Biochemist: The target is a bacterial 5-hydroxyisourate hydrolase: MSAITTHVLDTSRGCPASGVLVVLEVGDDGGYREVGRGTTDGDGRQKGLLPPGERPLQGRYRLTFHTGAYYAALGCESFYPTVSILFEIRDPAQHHHVPLLLSPHGYTTYRGS

The starting nanobody, numbered sequentially along its chain, is: QVQLQESGGGLVQAGGSLRLSCAASGRTSGIILIGWFRQAPGKEREFVATVFPRVNIIVYADFVKGRFTLSRDNAKNMVYLQMNSLKPEDTAVYYCGALAGTDDDDDDDPAFYWGQGTQVTVSS

Predicted starting complex, target first:
Amino acid sequence: MSAITTHVLDTSRGCPASGVLVVLEVGDDGGYREVGRGTTDGDGRQKGLLPPGERPLQGRYRLTFHTGAYYAALGCESFYPTVSILFEIRDPAQHHHVPLLLSPHGYTTYRGS
Amino acid sequence: QVQLQESGGGLVQAGGSLRLSCAASGRTSGIILIGWFRQAPGKEREFVATVFPRVNIIVYADFVKGRFTLSRDNAKNMVYLQMNSLKPEDTAVYYCGALAGTDDDDDDDPAFYWGQGTQVTVSS
């Protein structure tokens, strides 16, 4: 299991959001640098954004979810082309779970465990 | 685990009213979102009305257009759906659904939990 994980849940359909492209970036001097990507699985989870056993450094991270493409594939209109969530890792020993509760015209995120 | 039990479905004439009830039990403190979804034969499940309990934000599907009202009784862990001005196209199985944490070890990775469903049939 990667140190940074996410779970995308489609609250408008009451199901996991499968096939959502998720991109993880780390902040540095000039902006953000991609360090991993993947699509959510059948349960709406992405567990492999960083290599297994790799601890992230302290710093700022950005997750980008390609939610517009997800809804477009379902034939559903939506407001957001992507959703980006900036968060900070202060204790690299802790697991960082960043869920996204998604609907076509709104979203909610929080720090999970 | 969260357990959900619906009641209040039935047969009603077009233009009539029904009130659905959902009793929540088990780990109700972990509920992030709870409310009503429906599924007509041959169609996908769709949300009808949901609430985020901690902030009391209620969201309605567009087709509701003021006809349905979601309410809660927190002391009884009950969620209600008052359905007025019912139309034949509202005919479906109505499910109480909740998004809640699945914490086995202090992890609160959420999942959807569902009741058994209650049939609503609106005759013309």

Structural biologist: All structures and binding changes here are computed by a model that scores predicted interfaces; none is measured.

Biochemist: What happens with D106S and D107N, in the nanobody's CDR3?

Structural biologist: Predicted binding is essentially unchanged, so the starting design remains the incumbent. Both aspartates only graze target S113. S106 still does, while N107 has no lasting contact. These peripheral charges seem to contribute little.

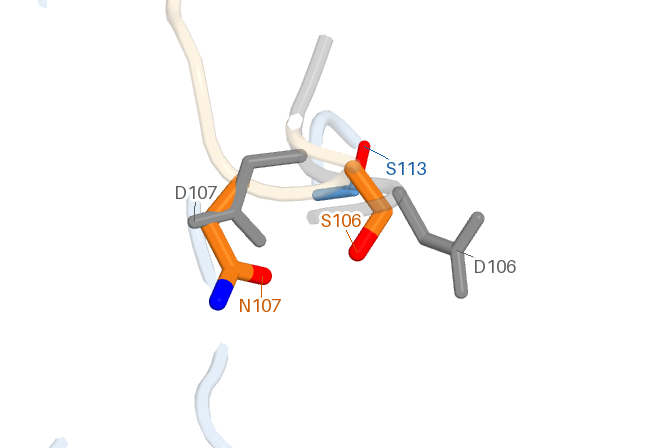
D106S and D107N near target S113, with old side chains in gray, new ones in orange and target residues in blue. Dashes in these pictures mark polar contacts in a single prediction; the text goes by what most predictions agree on, which may be fewer bonds.

Biochemist: What about L99Y with D108E, also in CDR3?

Structural biologist: That mutant is predicted to weaken binding greatly and cannot be placed reliably on the target. In the incumbent, L99 rests against target L9 and L101, and D108 hydrogen-bonds to target S113, including its backbone. Tyrosine could crowd the leucines, or the longer glutamate could misalign the hydrogen bonding.

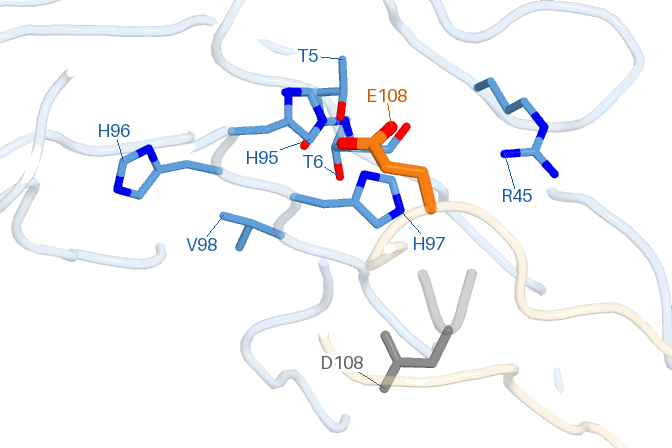
D108E laid onto the earlier design's pose, with target residues including R45, H95, H96 and H97.

Biochemist: And L33N in CDR1, together with D107Q?

Structural biologist: It is far inferior by the score, with no dependable binding geometry. Binder L33 lies against target T11, and asparagine offers less nonpolar surface for that contact. Since D107 only brushes target S113, I suspect L33N, though the replacements aren't separated.

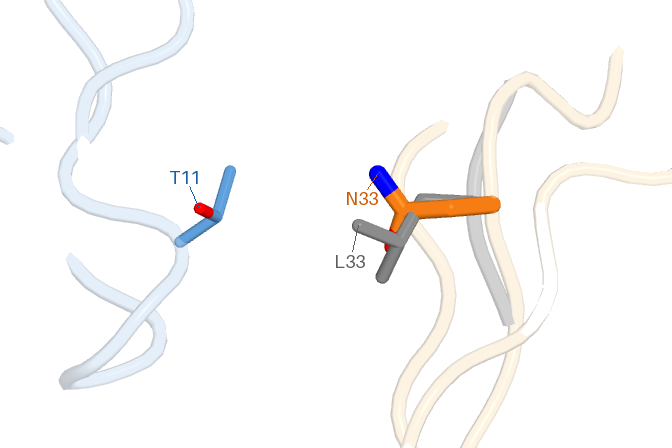
L33N laid onto the earlier design's pose, beside target T11.

Biochemist: How does the CDR3 pair L99T and F112Y fare?

Structural biologist: Predicted binding is much weaker, and the model finds no convincing arrangement. Binder F112 covers target L9, G14 and C15, where an added hydroxyl may lack room or a partner. Threonine at 99 is shorter and more polar than leucine, and may not reach target L9 and L101.

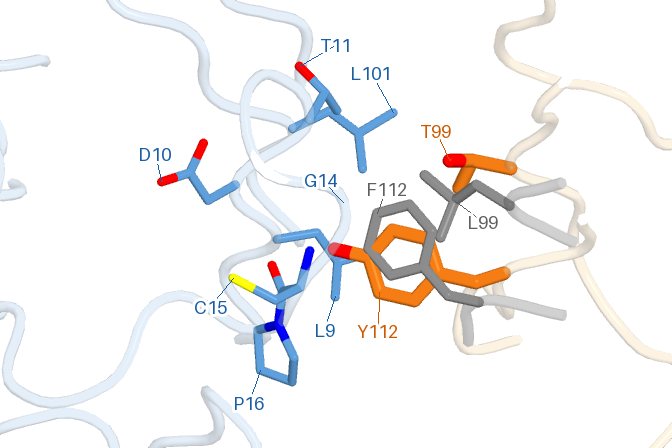
L99T and F112Y with target residues including L9, G14, C15 and L101.

Biochemist: Suppose F112H is combined with F52Q in CDR2?

Structural biologist: This is predicted to impair binding severely, leaving the placement uncertain. Binder F52 has only glancing contact with target L101 and T108, so F112H is the likelier cause. Histidine keeps a ring, but a smaller, polar one that may suit the surface around target L9 poorly.

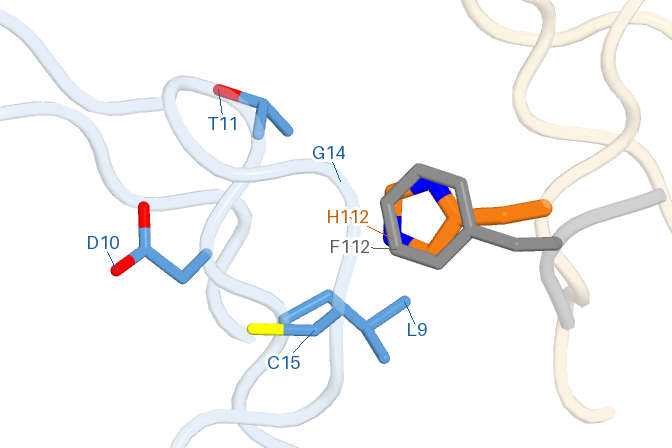
F112H with target L9, D10, T11, G14 and C15.

Biochemist: What if both become leucine, F52L and F112L?

Structural biologist: Again the mutant is far inferior by the score, without a trustworthy pose. Both side chains stay hydrophobic, so that property alone seems insufficient. Perhaps the broad, flat ring of F112 is needed to lie across target G14, which has no side chain, although F52L could contribute too.

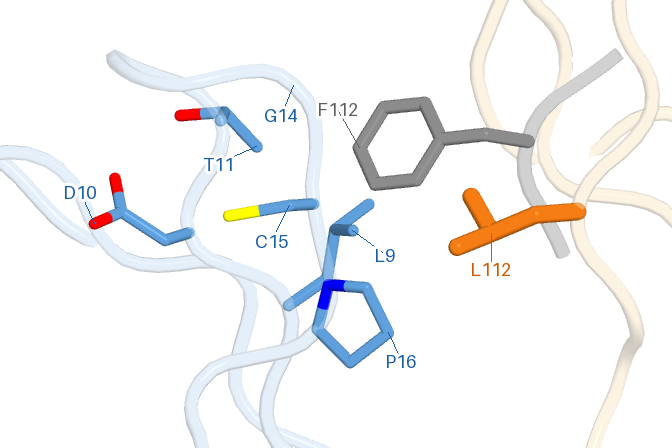
F112L with target residues including L9, G14 and C15.

Biochemist: What do F52E and D107P do?

Structural biologist: They are predicted to strengthen binding, and this mutant becomes the incumbent. Where F52 only skimmed target L101 and T108, E52 sits against T108 and hydrogen-bonds to it. A carboxylate is a natural partner for a threonine hydroxyl. P107 gives up the faint contact with target S113, but proline may stiffen CDR3, so either replacement could be helping.

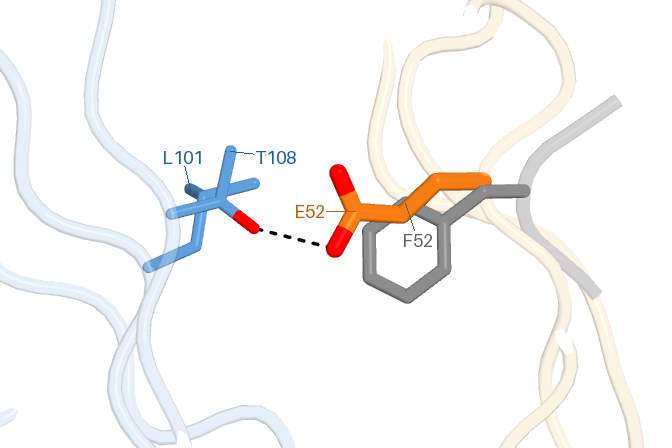
F52E near target L101 and T108.

Biochemist: With those carried forward, what about I57R in CDR2 and D109N in CDR3?

Structural biologist: Predicted binding stays about level, and the incumbent stands. Binder D109 has a hydrogen bond to target H7 and a salt bridge with target R45; neutral N109 contacts only R45, through packing and a hydrogen bond. R57 just reaches target T108, whereas I57 has no steady partner. Binder D108 gains contact with target H97, while binder L99 loses target L101 and binder P110 loses target L9. Gains and losses may cancel.

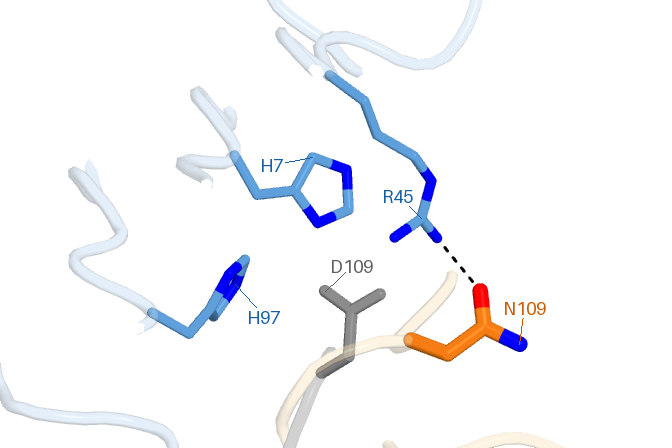
D109N with target H7, R45 and H97.

Biochemist: How about D108T with F112L?

Structural biologist: The pair is predicted to weaken binding sharply, and no reliable complex emerges. In the incumbent, D108 lies against target G112, and threonine changes both its charge and its shape. Leucine again removes the ring covering target L9, G14 and C15, a loss that may be enough by itself.

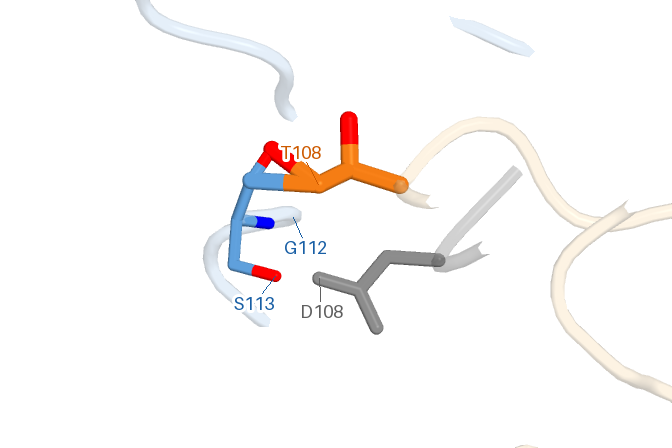
D108T near target G112 and S113.

Biochemist: And L99F with D109S?

Structural biologist: Predicted binding is far weaker, with the nanobody's position unresolved. Phenylalanine may be too bulky where L99 meets target L9 and L101. Serine may be too short to reach target H7 and R45 as D109 does. Lost charge seems an incomplete explanation, because the N109 mutant holds its level.

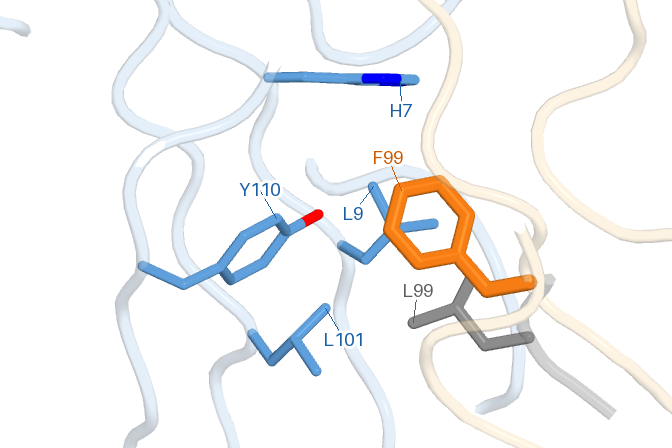
L99F with target H7, L9, L101 and Y110.

Biochemist: What is the effect of I32M in CDR1 with E52T?

Structural biologist: That mutant is inferior by the score. M32 rests on target Y110 as I32 does, but T52 loses the packing and hydrogen bond with target T108, presumably because it is shorter. Binder F112 picks up target T11, apparently without compensating. The contacts point toward position 52, though methionine may have its own cost.

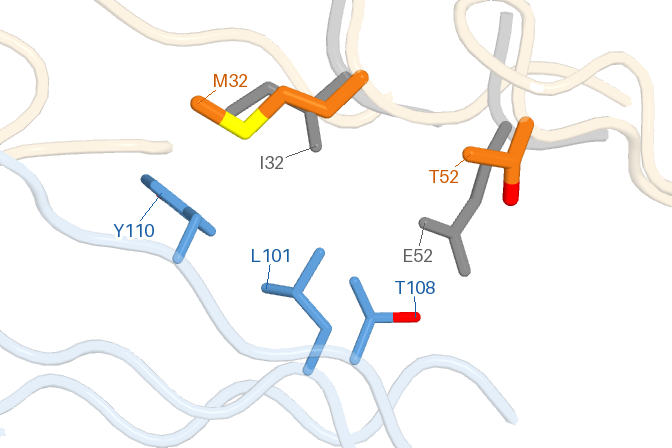
I32M and E52T with target L101, T108 and Y110.

Biochemist: What about E52Y alongside L33A?

Structural biologist: Together they are predicted to impair binding. Alanine loses the contact that L33 makes with target T11. Y52 only brushes target T11 and T108, without glutamate's hydrogen bond. The backbone hydrogen bond between binder framework residue F47 and target S12 also disappears, suggesting that the nanobody sits slightly differently.

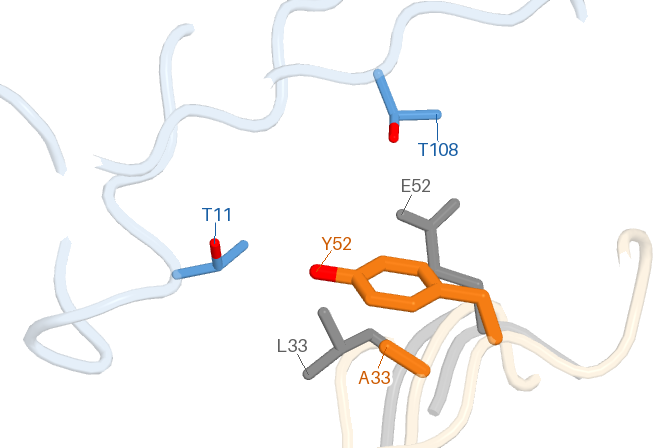
L33A and E52Y near target T11 and T108.

Biochemist: How do L33E and F112I compare with the incumbent?

Structural biologist: They are far inferior by the score, and the model cannot settle on a pose. Glutamate puts a charge where L33 makes nonpolar contact with target T11. Isoleucine, branched near the backbone, probably cannot mimic the ring of F112 over target L9, G14 and C15. Either could account for the result.

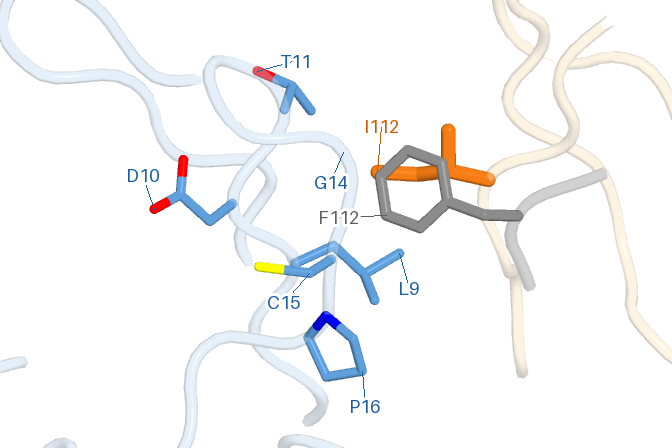
F112I with target residues including L9, G14 and C15.

Biochemist: And D109L with F112Y?

Structural biologist: Predicted binding is much weaker, again with no credible placement. Leucine's side chain can form neither the hydrogen bond to target H7 nor the salt bridge with target R45. Tyrosine adds a hydroxyl to the ring beside target L9, G14 and C15. Every mutant altering F112 so far does badly, though each carries another replacement too.

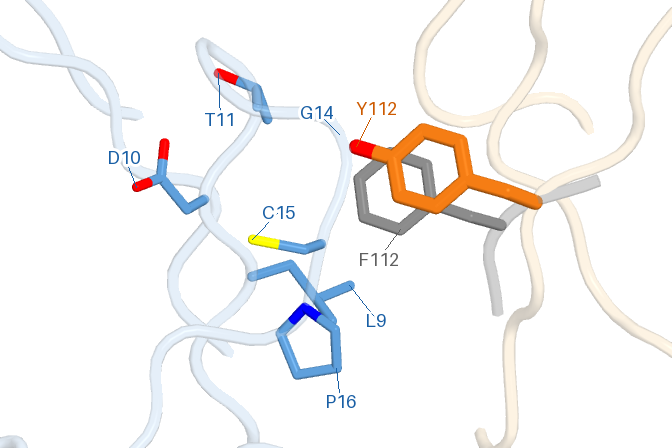
F112Y with target residues including L9, G14 and C15.

Biochemist: What comes of I32F and D108P?

Structural biologist: They are predicted to weaken binding greatly, although the complex can still be modelled. F32 keeps target Y110 and adds target L101, and P108 lies against target G112 as the aspartate does. Binder D109 gains packing with target H7, and binder P110 with target P99, while binder E52 loses its packing against target T108. These contacts don't explain so large a drop; proline might strain the loop.

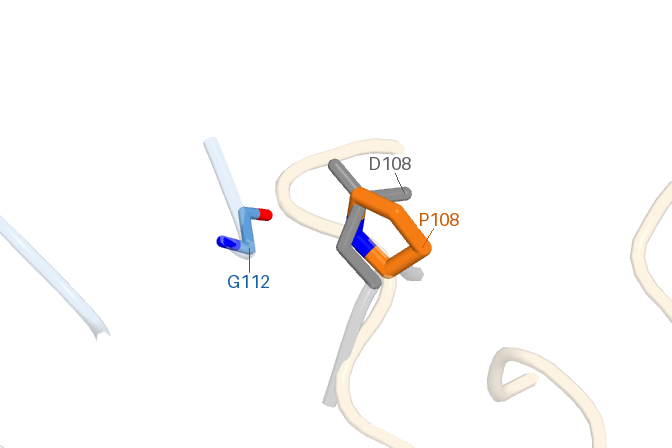
D108P beside target G112.

Biochemist: What about the CDR3 neighbours D109N and P110L?

Structural biologist: This mutant is predicted to improve binding and becomes the incumbent. N109 gives up the hydrogen bond to target H7 and exchanges the salt bridge with target R45 for a hydrogen bond. L110 contacts target L9 as proline does, and binder D108 gains packing against target H97 and S113. Leucine may fit L9 better or free the backbone. Since D109N with I57R brings no gain, P110L plausibly matters, but it never appears alone.

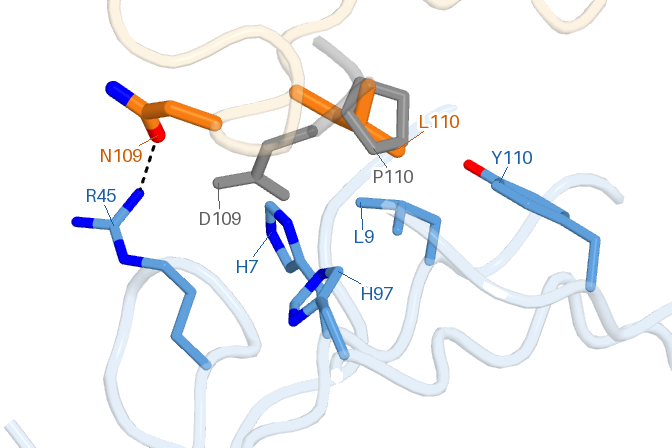
D109N and P110L with target H7, L9, R45, H97 and Y110.

Biochemist: On that background, what do I57R and the CDR3 replacement D103S do?

Structural biologist: They leave predicted binding about the same, so neither is kept. R57 again only grazes target T108, and neither aspartate nor serine at 103 has a stable contact. Both positions seem to lie outside the core of the interface.

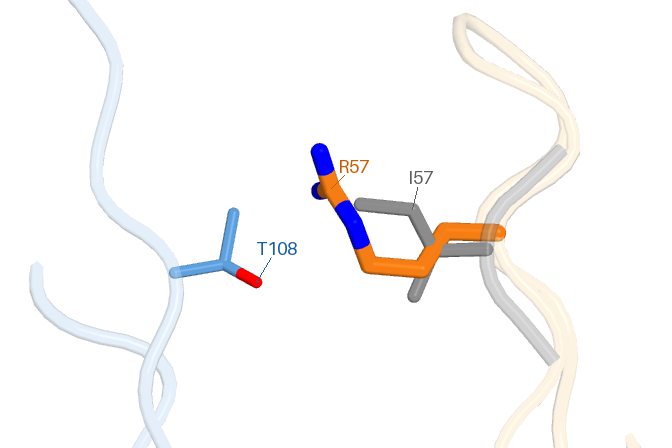
I57R near target T108.

Biochemist: Which design is best overall?

Structural biologist: The one carrying F52E, D107P, D109N and P110L. Its predicted binding is much stronger than the starting design's, though confidence in the modelled interface is only moderate.

Its sequence is: QVQLQESGGGLVQAGGSLRLSCAASGRTSGIILIGWFRQAPGKEREFVATVEPRVNIIVYADFVKGRFTLSRDNAKNMVYLQMNSLKPEDTAVYYCGALAGTDDDDPDNLAFYWGQGTQVTVSS

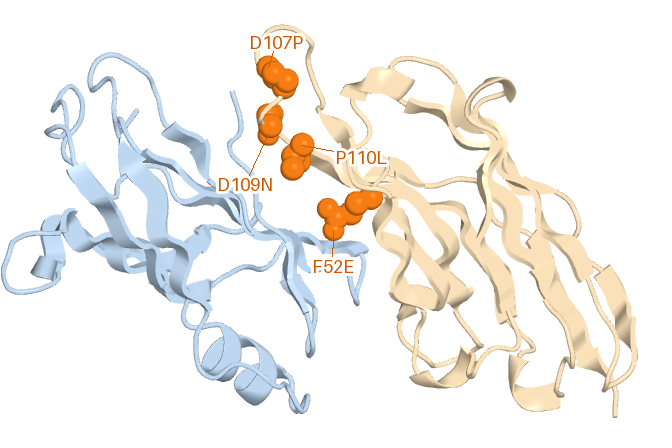
The whole final complex, with the target in pale blue, the binder in pale orange and side chains that differ from the start as orange spheres.

Biochemist: So what does this target want from a binder?

Structural biologist: The predictions favor nonpolar cover for target L9 and its surroundings: leucines at binder positions 99 and 110, and phenylalanine at 112, which also spans target G14 and C15. In CDR1, they favor I32 against target Y110 and L33 against target T11. The binder's framework contributes as well, though it is never varied here: F37 and W114 meet target G14, E44 forms a salt bridge with target R13, and F47 hydrogen-bonds to the backbone of target S12.

Around those contacts, the predictions favor polar side chains of suitable reach: glutamate at 52 for target T108, aspartate at 108 for target S113, and asparagine or aspartate at 109 for target R45. Binder positions 57, 103, 106 and 107 look more tolerant.

They argue against replacing binder F112 or D108, putting aromatics or threonine at 99, making 33 small or polar, and putting serine or leucine at 109. Because the replacements all come in pairs, each of these preferences is an inference.